Q: What is the target?

A: A TIR domain-containing protein from Gammaproteobacteria, possibly just one domain of it.

Q: The binder is a nanobody, and both chains are numbered sequentially.

Target: MYEKNESRVFISHSSKDKELIVNPMNSYFQANDIATWLDSYEIDYGDNIYLKVNEGIENSDVGLFVLTDNFFDSESGWPLSEFSTFFMEMMKSNKKVLMINAGVSPDKMHAMMKSYKYLTWNNSSALPEIANAVKRVLSA

Starting binder: QVQLVESGGGLVQAEGSLRLSCLVSGDYSSKAVMGWYRQAPGKQREFVARIIWRNITFYADSVRGRFTISKDNSKKTLYLQMGSLQPEDTAVYYCRLVYRGDYWGQGTQVTVSS

Modelled complex:
Amino acid sequence: MYEKNESRVFISHSSKDKELIVNPMNSYFQANDIATWLDSYEIDYGDNIYLKVNEGIENSDVGLFVLTDNFFDSESGWPLSEFSTFFMEMMKSNKKVLMINAGVSPDKMHAMMKSYKYLTWNNSSALPEIANAVKRVLSA
Amino acid sequence: QVQLVESGGGLVQAEGSLRLSCLVSGDYSSKAVMGWYRQAPGKQREFVARIIWRNITFYADSVRGRFTISKDNSKKTLYLQMGSLQPEDTAVYYCRLVYRGDYWGQGTQVTVSS
């Protein structure tokens, strides 16, 4: 009932995507009664990503991953092959996770994620569909 | 404070096997990100394997299929089972733990002779 932290949705994203993508998304979610945990990363290579993601997932009902070239940056981002493995393991364990493609080329997405569904962000007009998808997962 | 002590290194013939252990003393958490890195003479330290919460594992391409990382939370020990060893696997192997800090062990030498 009042047992959870205030966050329903953990939004994993690169700090470089915060202003143009995640801030508008968060504002829309708040206006639609979706509480969020925003946790961007500026990390040394690889290891701290998992600590932040573990905390976000454990303290939220849904993990939402905003995929961009910044998210997969070769020096500061999540290695693409590791993310693919991680996401598959979350799905296998019945964790509620969603991907939003916000700038990764279709060929790279296909090679990485084969048949997994994802939502697409081209601009703020995608927000109603994204929020609806989040609400469906939250009520399942 | 966390301290890491590696053991199990040594000399082994090519195609042989070796098991490394890393004992963690101090504040231990099953949420810690743990891994193995290695450094050959004259080269930079490189990633070998990583294990995170829920025992999800990751491997460098050069060792995938030959090495297995695992941990035993009750013994506070990280393991690296190394099989099909080749001379290019010769290096000092380091245990790493990241939780509330970034901790490294002293390293253990692995030498693979042809």

Where is the site?

A: On target helices that mix the acidic D47, E82 and E89 with the largely nonpolar Y50, L51, F86 and M90. The binder meets them mostly through CDR2, with help from CDR1, CDR3 and a hydrogen bond from framework Y37 to target D47. Nothing here is measured in a lab: structures and outcomes alike are computed.

Q: Tighter or looser binding after T57N, F58Y and Y99H?

A: Much looser, by prediction. In CDR2, F58 rests against target Y50, E82 and T85, and T57 grazes T85. CDR3's Y99 just brushes target L51. The variant has no reliable pose, so its contacts are unknown. All three mutations add polarity, but none can be singled out.

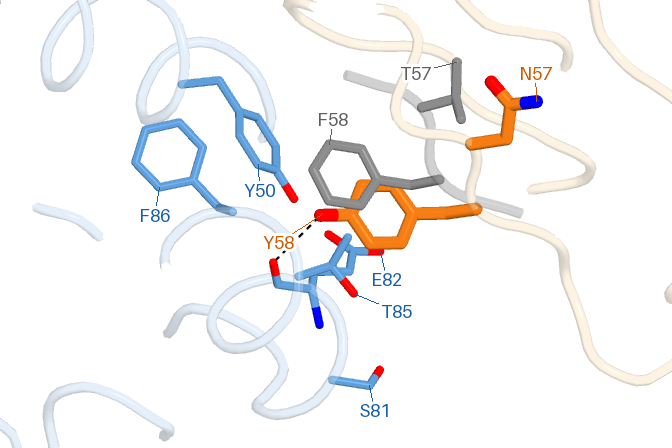
Binder F58Y and T57N near target Y50, E82, T85 and F86, with old side chains gray, new ones orange and target residues blue. These views use one predicted model apiece and draw its polar contacts as dashes; the description keeps to bonds found in a majority of the models.

Q: Your verdict on W53I, F58R and D102R: help, hindrance or neither?

A: A large predicted hindrance. CDR2's W53 hydrogen-bonds to the backbone of target Y50 and lies against target N54, F86 and M90, while CDR3's D102 has no lasting contact. Losing the rings at both 53 and 58 plausibly removes too much packing surface, though no dependable pose shows it.

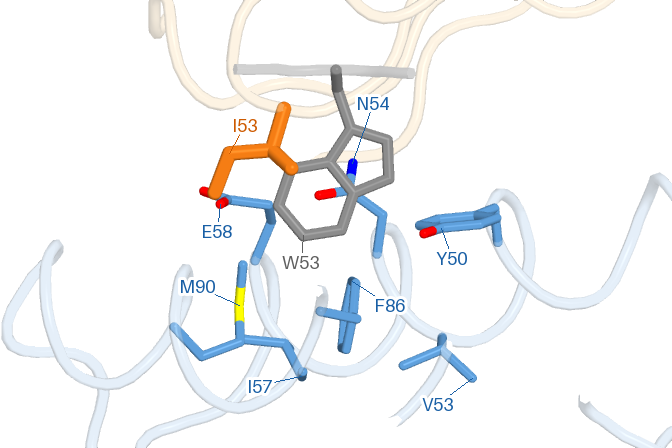
Binder W53I with target Y50, N54, F86 and M90.

Q: Weaker or stronger with K31L and R54T?

A: Far weaker, as modelled. CDR1's K31 skims target L51 and N54, and CDR2's R54 sits near the similarly charged target K95. Removing that repulsion sounds useful, yet the variant's placement is uncertain, and the old contacts don't explain the loss.

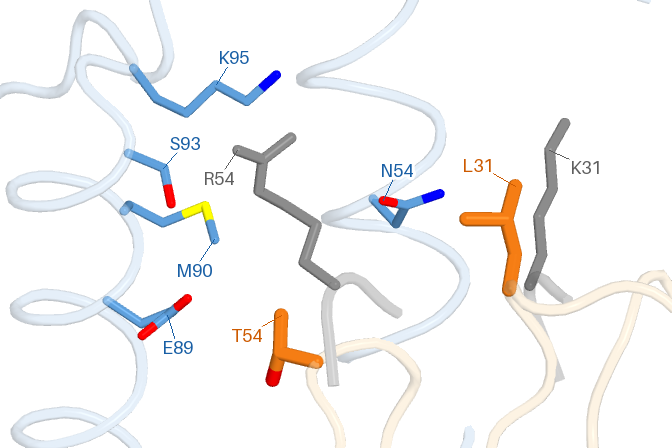
Binder R54T and K31L with target N54, E89, M90 and K95.

Q: Where does the V33K, F58Q, Y99W variant land relative to the working design?

A: Far below it in the predictions, with no trustworthy pose. CDR1's V33 fits against target D47 and L51. Lysine could pair with the aspartate but may be too long here. Position 58 also loses its ring and 99 gains bulk, so the cause stays open.

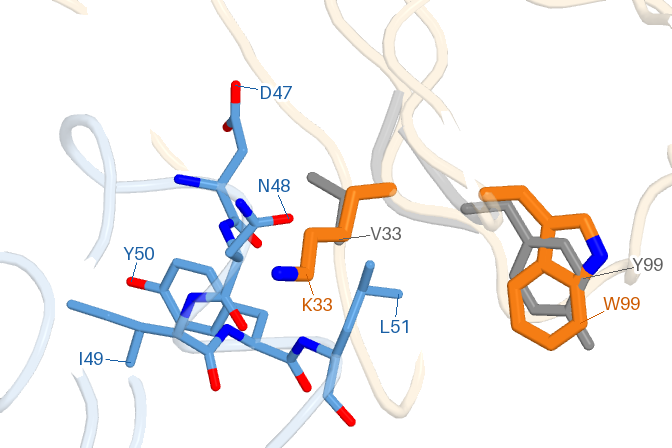
Binder V33K and Y99W, laid onto the earlier design's pose, with target D47, Y50 and L51.

Q: True or false: R54M, I56L and F58Y would boost affinity.

A: False; predicted affinity goes down. Methionine removes the positive charge near target K95, leucine reshapes the CDR2 side chain touching target E89, and tyrosine adds a hydroxyl at 58. Without a settled pose, their effects can't be separated.

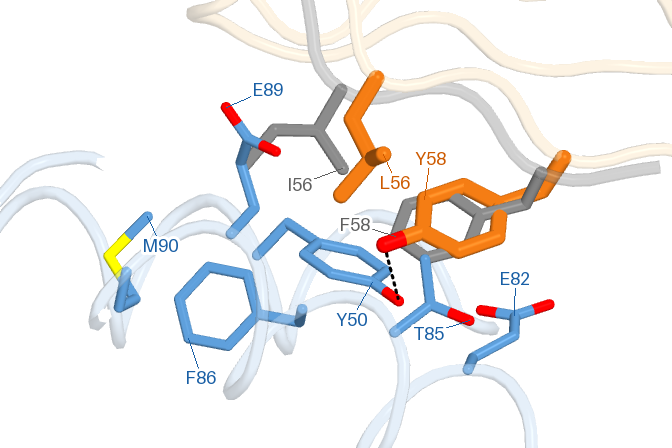
Binder F58Y and I56L with target Y50, E82, T85 and E89.

Q: Is A32R with F58N and R96K an upgrade?

A: No, a steep predicted downgrade. CDR1's A32 has no regular contact, and CDR3's R96 forms a salt bridge with target D47. Lysine keeps that charge, but asparagine cannot match the broad face of F58, which may matter more. The variant finds no clear position.

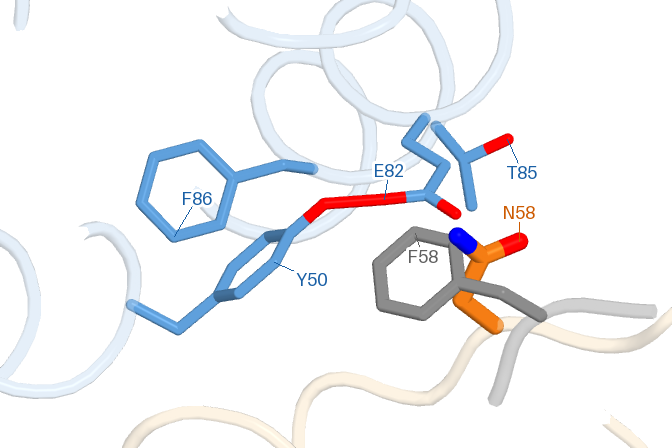
Binder F58N with target Y50, E82, T85 and F86.

Q: Tighter or looser after W53F, I56L and D102S?

A: Looser, the prediction says, with the pose unresolved. Phenylalanine lacks the hydrogen-bond donor of W53, leucine alters the contact with target E89, and serine replaces a residue with no steady partner. Any of them could be responsible. The starting binder remains the working design.

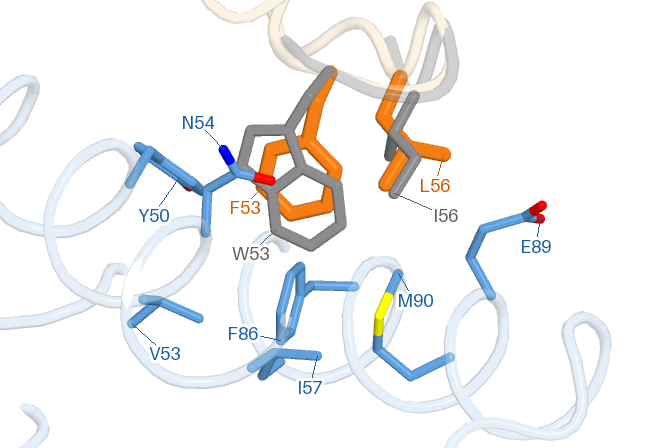
Binder W53F and I56L with target Y50, N54, F86 and E89.

Q: Do R54M, R96G and V98T help, hinder or neither?

A: They are predicted to help, and all three enter the working design. Binder M54 now nestles against target M90 and K95, so a charge repulsion apparently gives way to packing. G96 gives up the salt bridge to target D47. In CDR3, V98 touches target D47 and L51, whereas T98 keeps only D47. Methionine is a tempting explanation, but it isn't isolated, and it also appears in a losing combination.

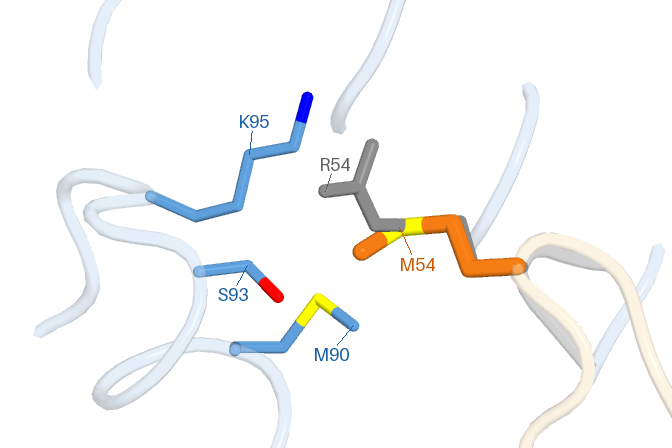
Binder R54M with target M90, S93 and K95.

Q: Weaker or stronger with W53F alone?

A: Stronger, as computed, and it is kept. In the working design, W53 contacts target Y50, V53, N54 and F86, hydrogen-bonding to N54. F53 loses that bond and the V53 contact but retains the rest. The smaller ring may simply fit better. Its earlier loss comes with two other mutations and a different background.

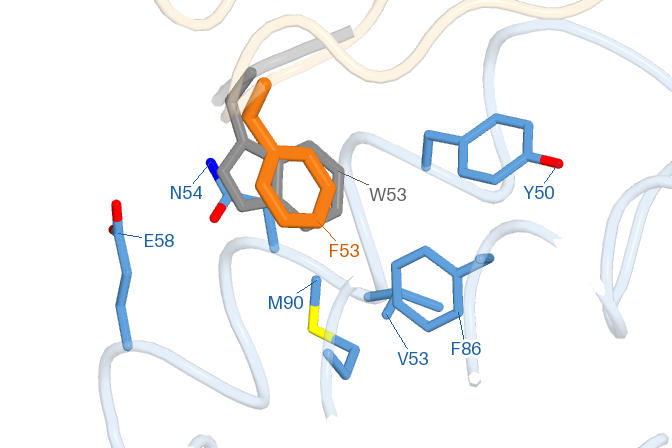
Binder W53F with target Y50, V53, N54 and F86.

Q: Where do I56L and F58Y land against the new working design?

A: Far below it by prediction, with no firm pose. Both look conservative, yet moving a branch beside target E89, or adding a hydroxyl near target Y50, E82 and T85, might spoil a close fit. Each features only in losing variants, never alone.

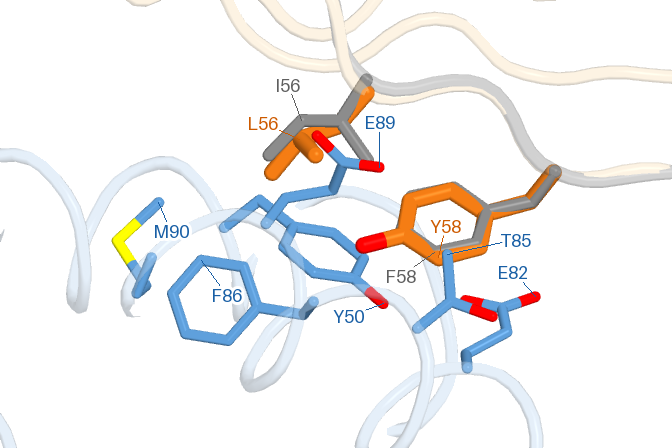
Binder F58Y and I56L, laid onto the earlier design's pose, with target Y50, E82, T85 and E89.

Q: True or false: K31N with V33Y would raise affinity.

A: False; modelled affinity drops sharply. In the working design, K31 forms a salt bridge with target E58, which neutral asparagine cannot make. Tyrosine may also crowd target D47 and L51, where valine fits. With no convincing pose, both ideas are inferences.

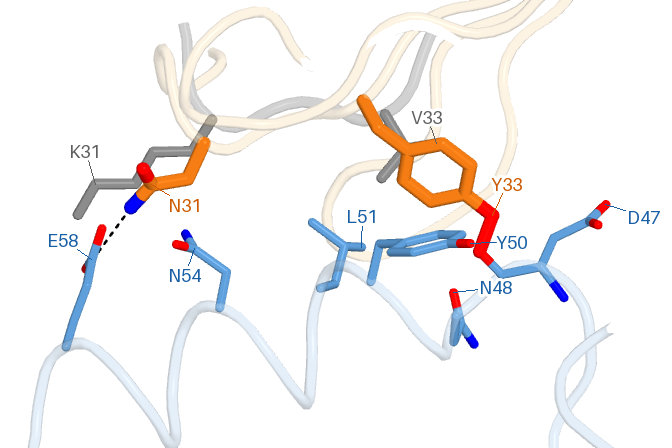
Binder V33Y and K31N with target D47, L51, N54 and E58.

Q: Is R50K with Y99F an upgrade?

A: Yes, a predicted upgrade, and both carry forward. In CDR2, K50 preserves arginine's salt bridges to target D47 and E82 while dropping its contact with target Y50. F99 settles onto target L51, which Y99 hardly reaches, and binder V33 lets go of that leucine. A nonpolar ring should suit leucine, but the credit belongs to the pair.

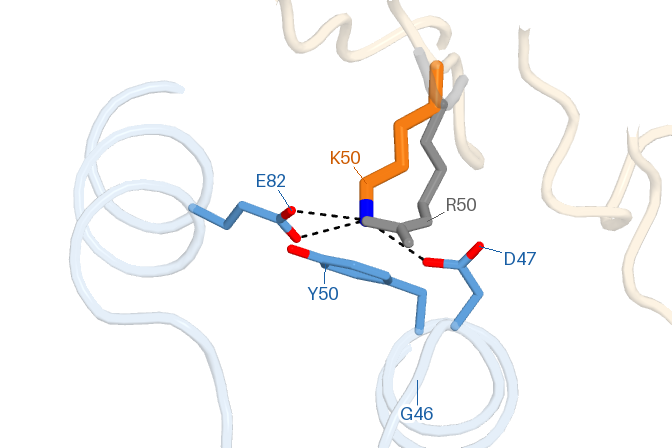
Binder R50K with target D47, Y50 and E82.

Q: Tighter or looser after F53A, F58L and R100Y?

A: Much looser in the prediction, and the pose is unreliable. Both CDR2 rings on target Y50 disappear, and alanine probably leaves a gap beside target N54 and F86. CDR3's R100 only glances off target L51, so its contacts say little.

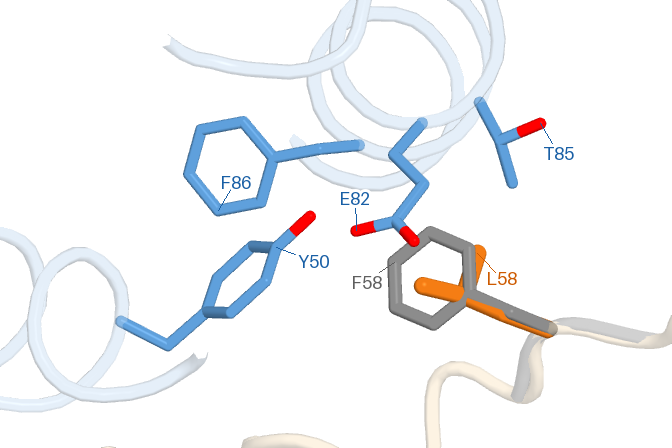
Binder F58L, laid onto the earlier design's pose, with target Y50, E82, T85 and F86.

Q: And your verdict on F58L by itself?

A: A major hindrance, as modelled. L58 keeps target Y50 and T85, loses E82 and picks up F86, while binder F53 gains target M90. Those new contacts don't compensate. Being nonpolar is evidently not enough: the site seems to want phenylalanine's flat shape and reach, consistent with every variant at 58 losing.

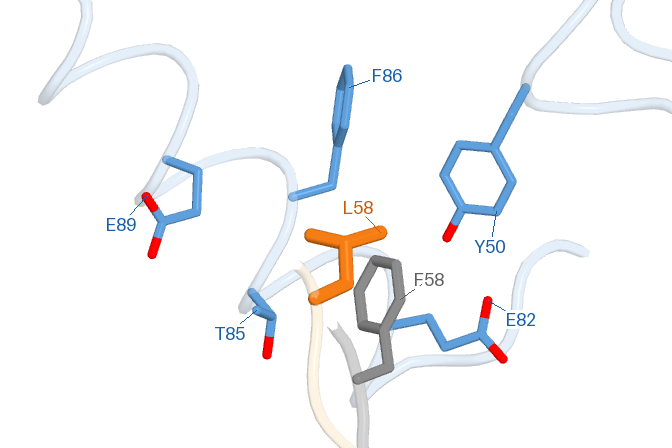
Binder F58L with target Y50, E82, T85 and F86.

Q: Weaker or stronger with F53L and M54I?

A: Predicted to be far weaker, with no definite pose. Leucine removes the ring lying on target Y50, N54 and F86, and isoleucine is shorter and stiffer than the methionine reaching target M90. Either could upset the fit.

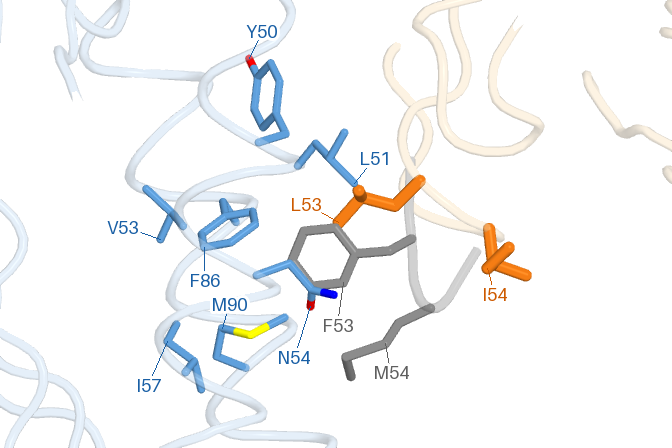
Binder F53L and M54I with target Y50, N54, F86 and M90.

Q: Which design comes out best overall?

A: The one carrying R50K, W53F, R54M, R96G, V98T and Y99F. It is predicted to bind far better than the start, though its interface is modelled with only moderate confidence.

Final binder: QVQLVESGGGLVQAEGSLRLSCLVSGDYSSKAVMGWYRQAPGKQREFVAKIIFMNITFYADSVRGRFTISKDNSKKTLYLQMGSLQPEDTAVYYCGLTFRGDYWGQGTQVTVSS

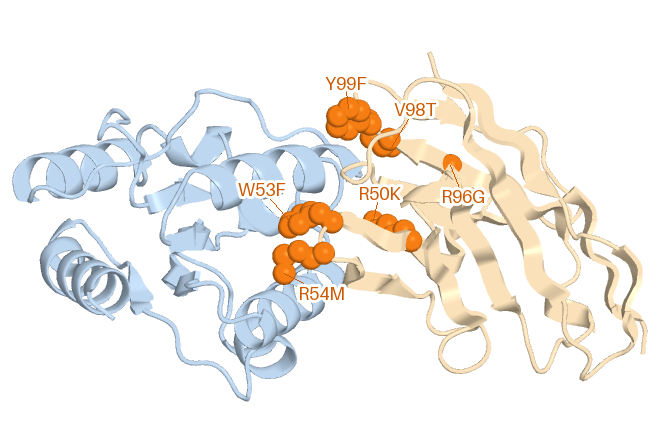
The whole final complex, target pale blue and binder pale orange, with side chains that differ from the start as orange spheres.

Q: What does this target want from a binder?

A: The predictions favor a CDR2 that surrounds target Y50 with F53, I52 and F58. The two phenylalanines have the firmest support, each from a single mutation. Beside them, the best design has flexible, uncharged M54 on target M90, and I56 on target F86 and E89.

They also favor positive charge facing the target's acids, with binder K50 bridging D47 and E82, and binder K31 meeting target E58. The bridge from binder R96 appears dispensable. Compact V33 and T98 sit against target D47, and nonpolar F99 covers target L51.

Above all, avoid replacing F58. With less certainty, since these mutations come in groups, avoid nonaromatic residues at binder position 53, branched ones at 54, leucine at 56, bulk at 33 and losing the charge at 31.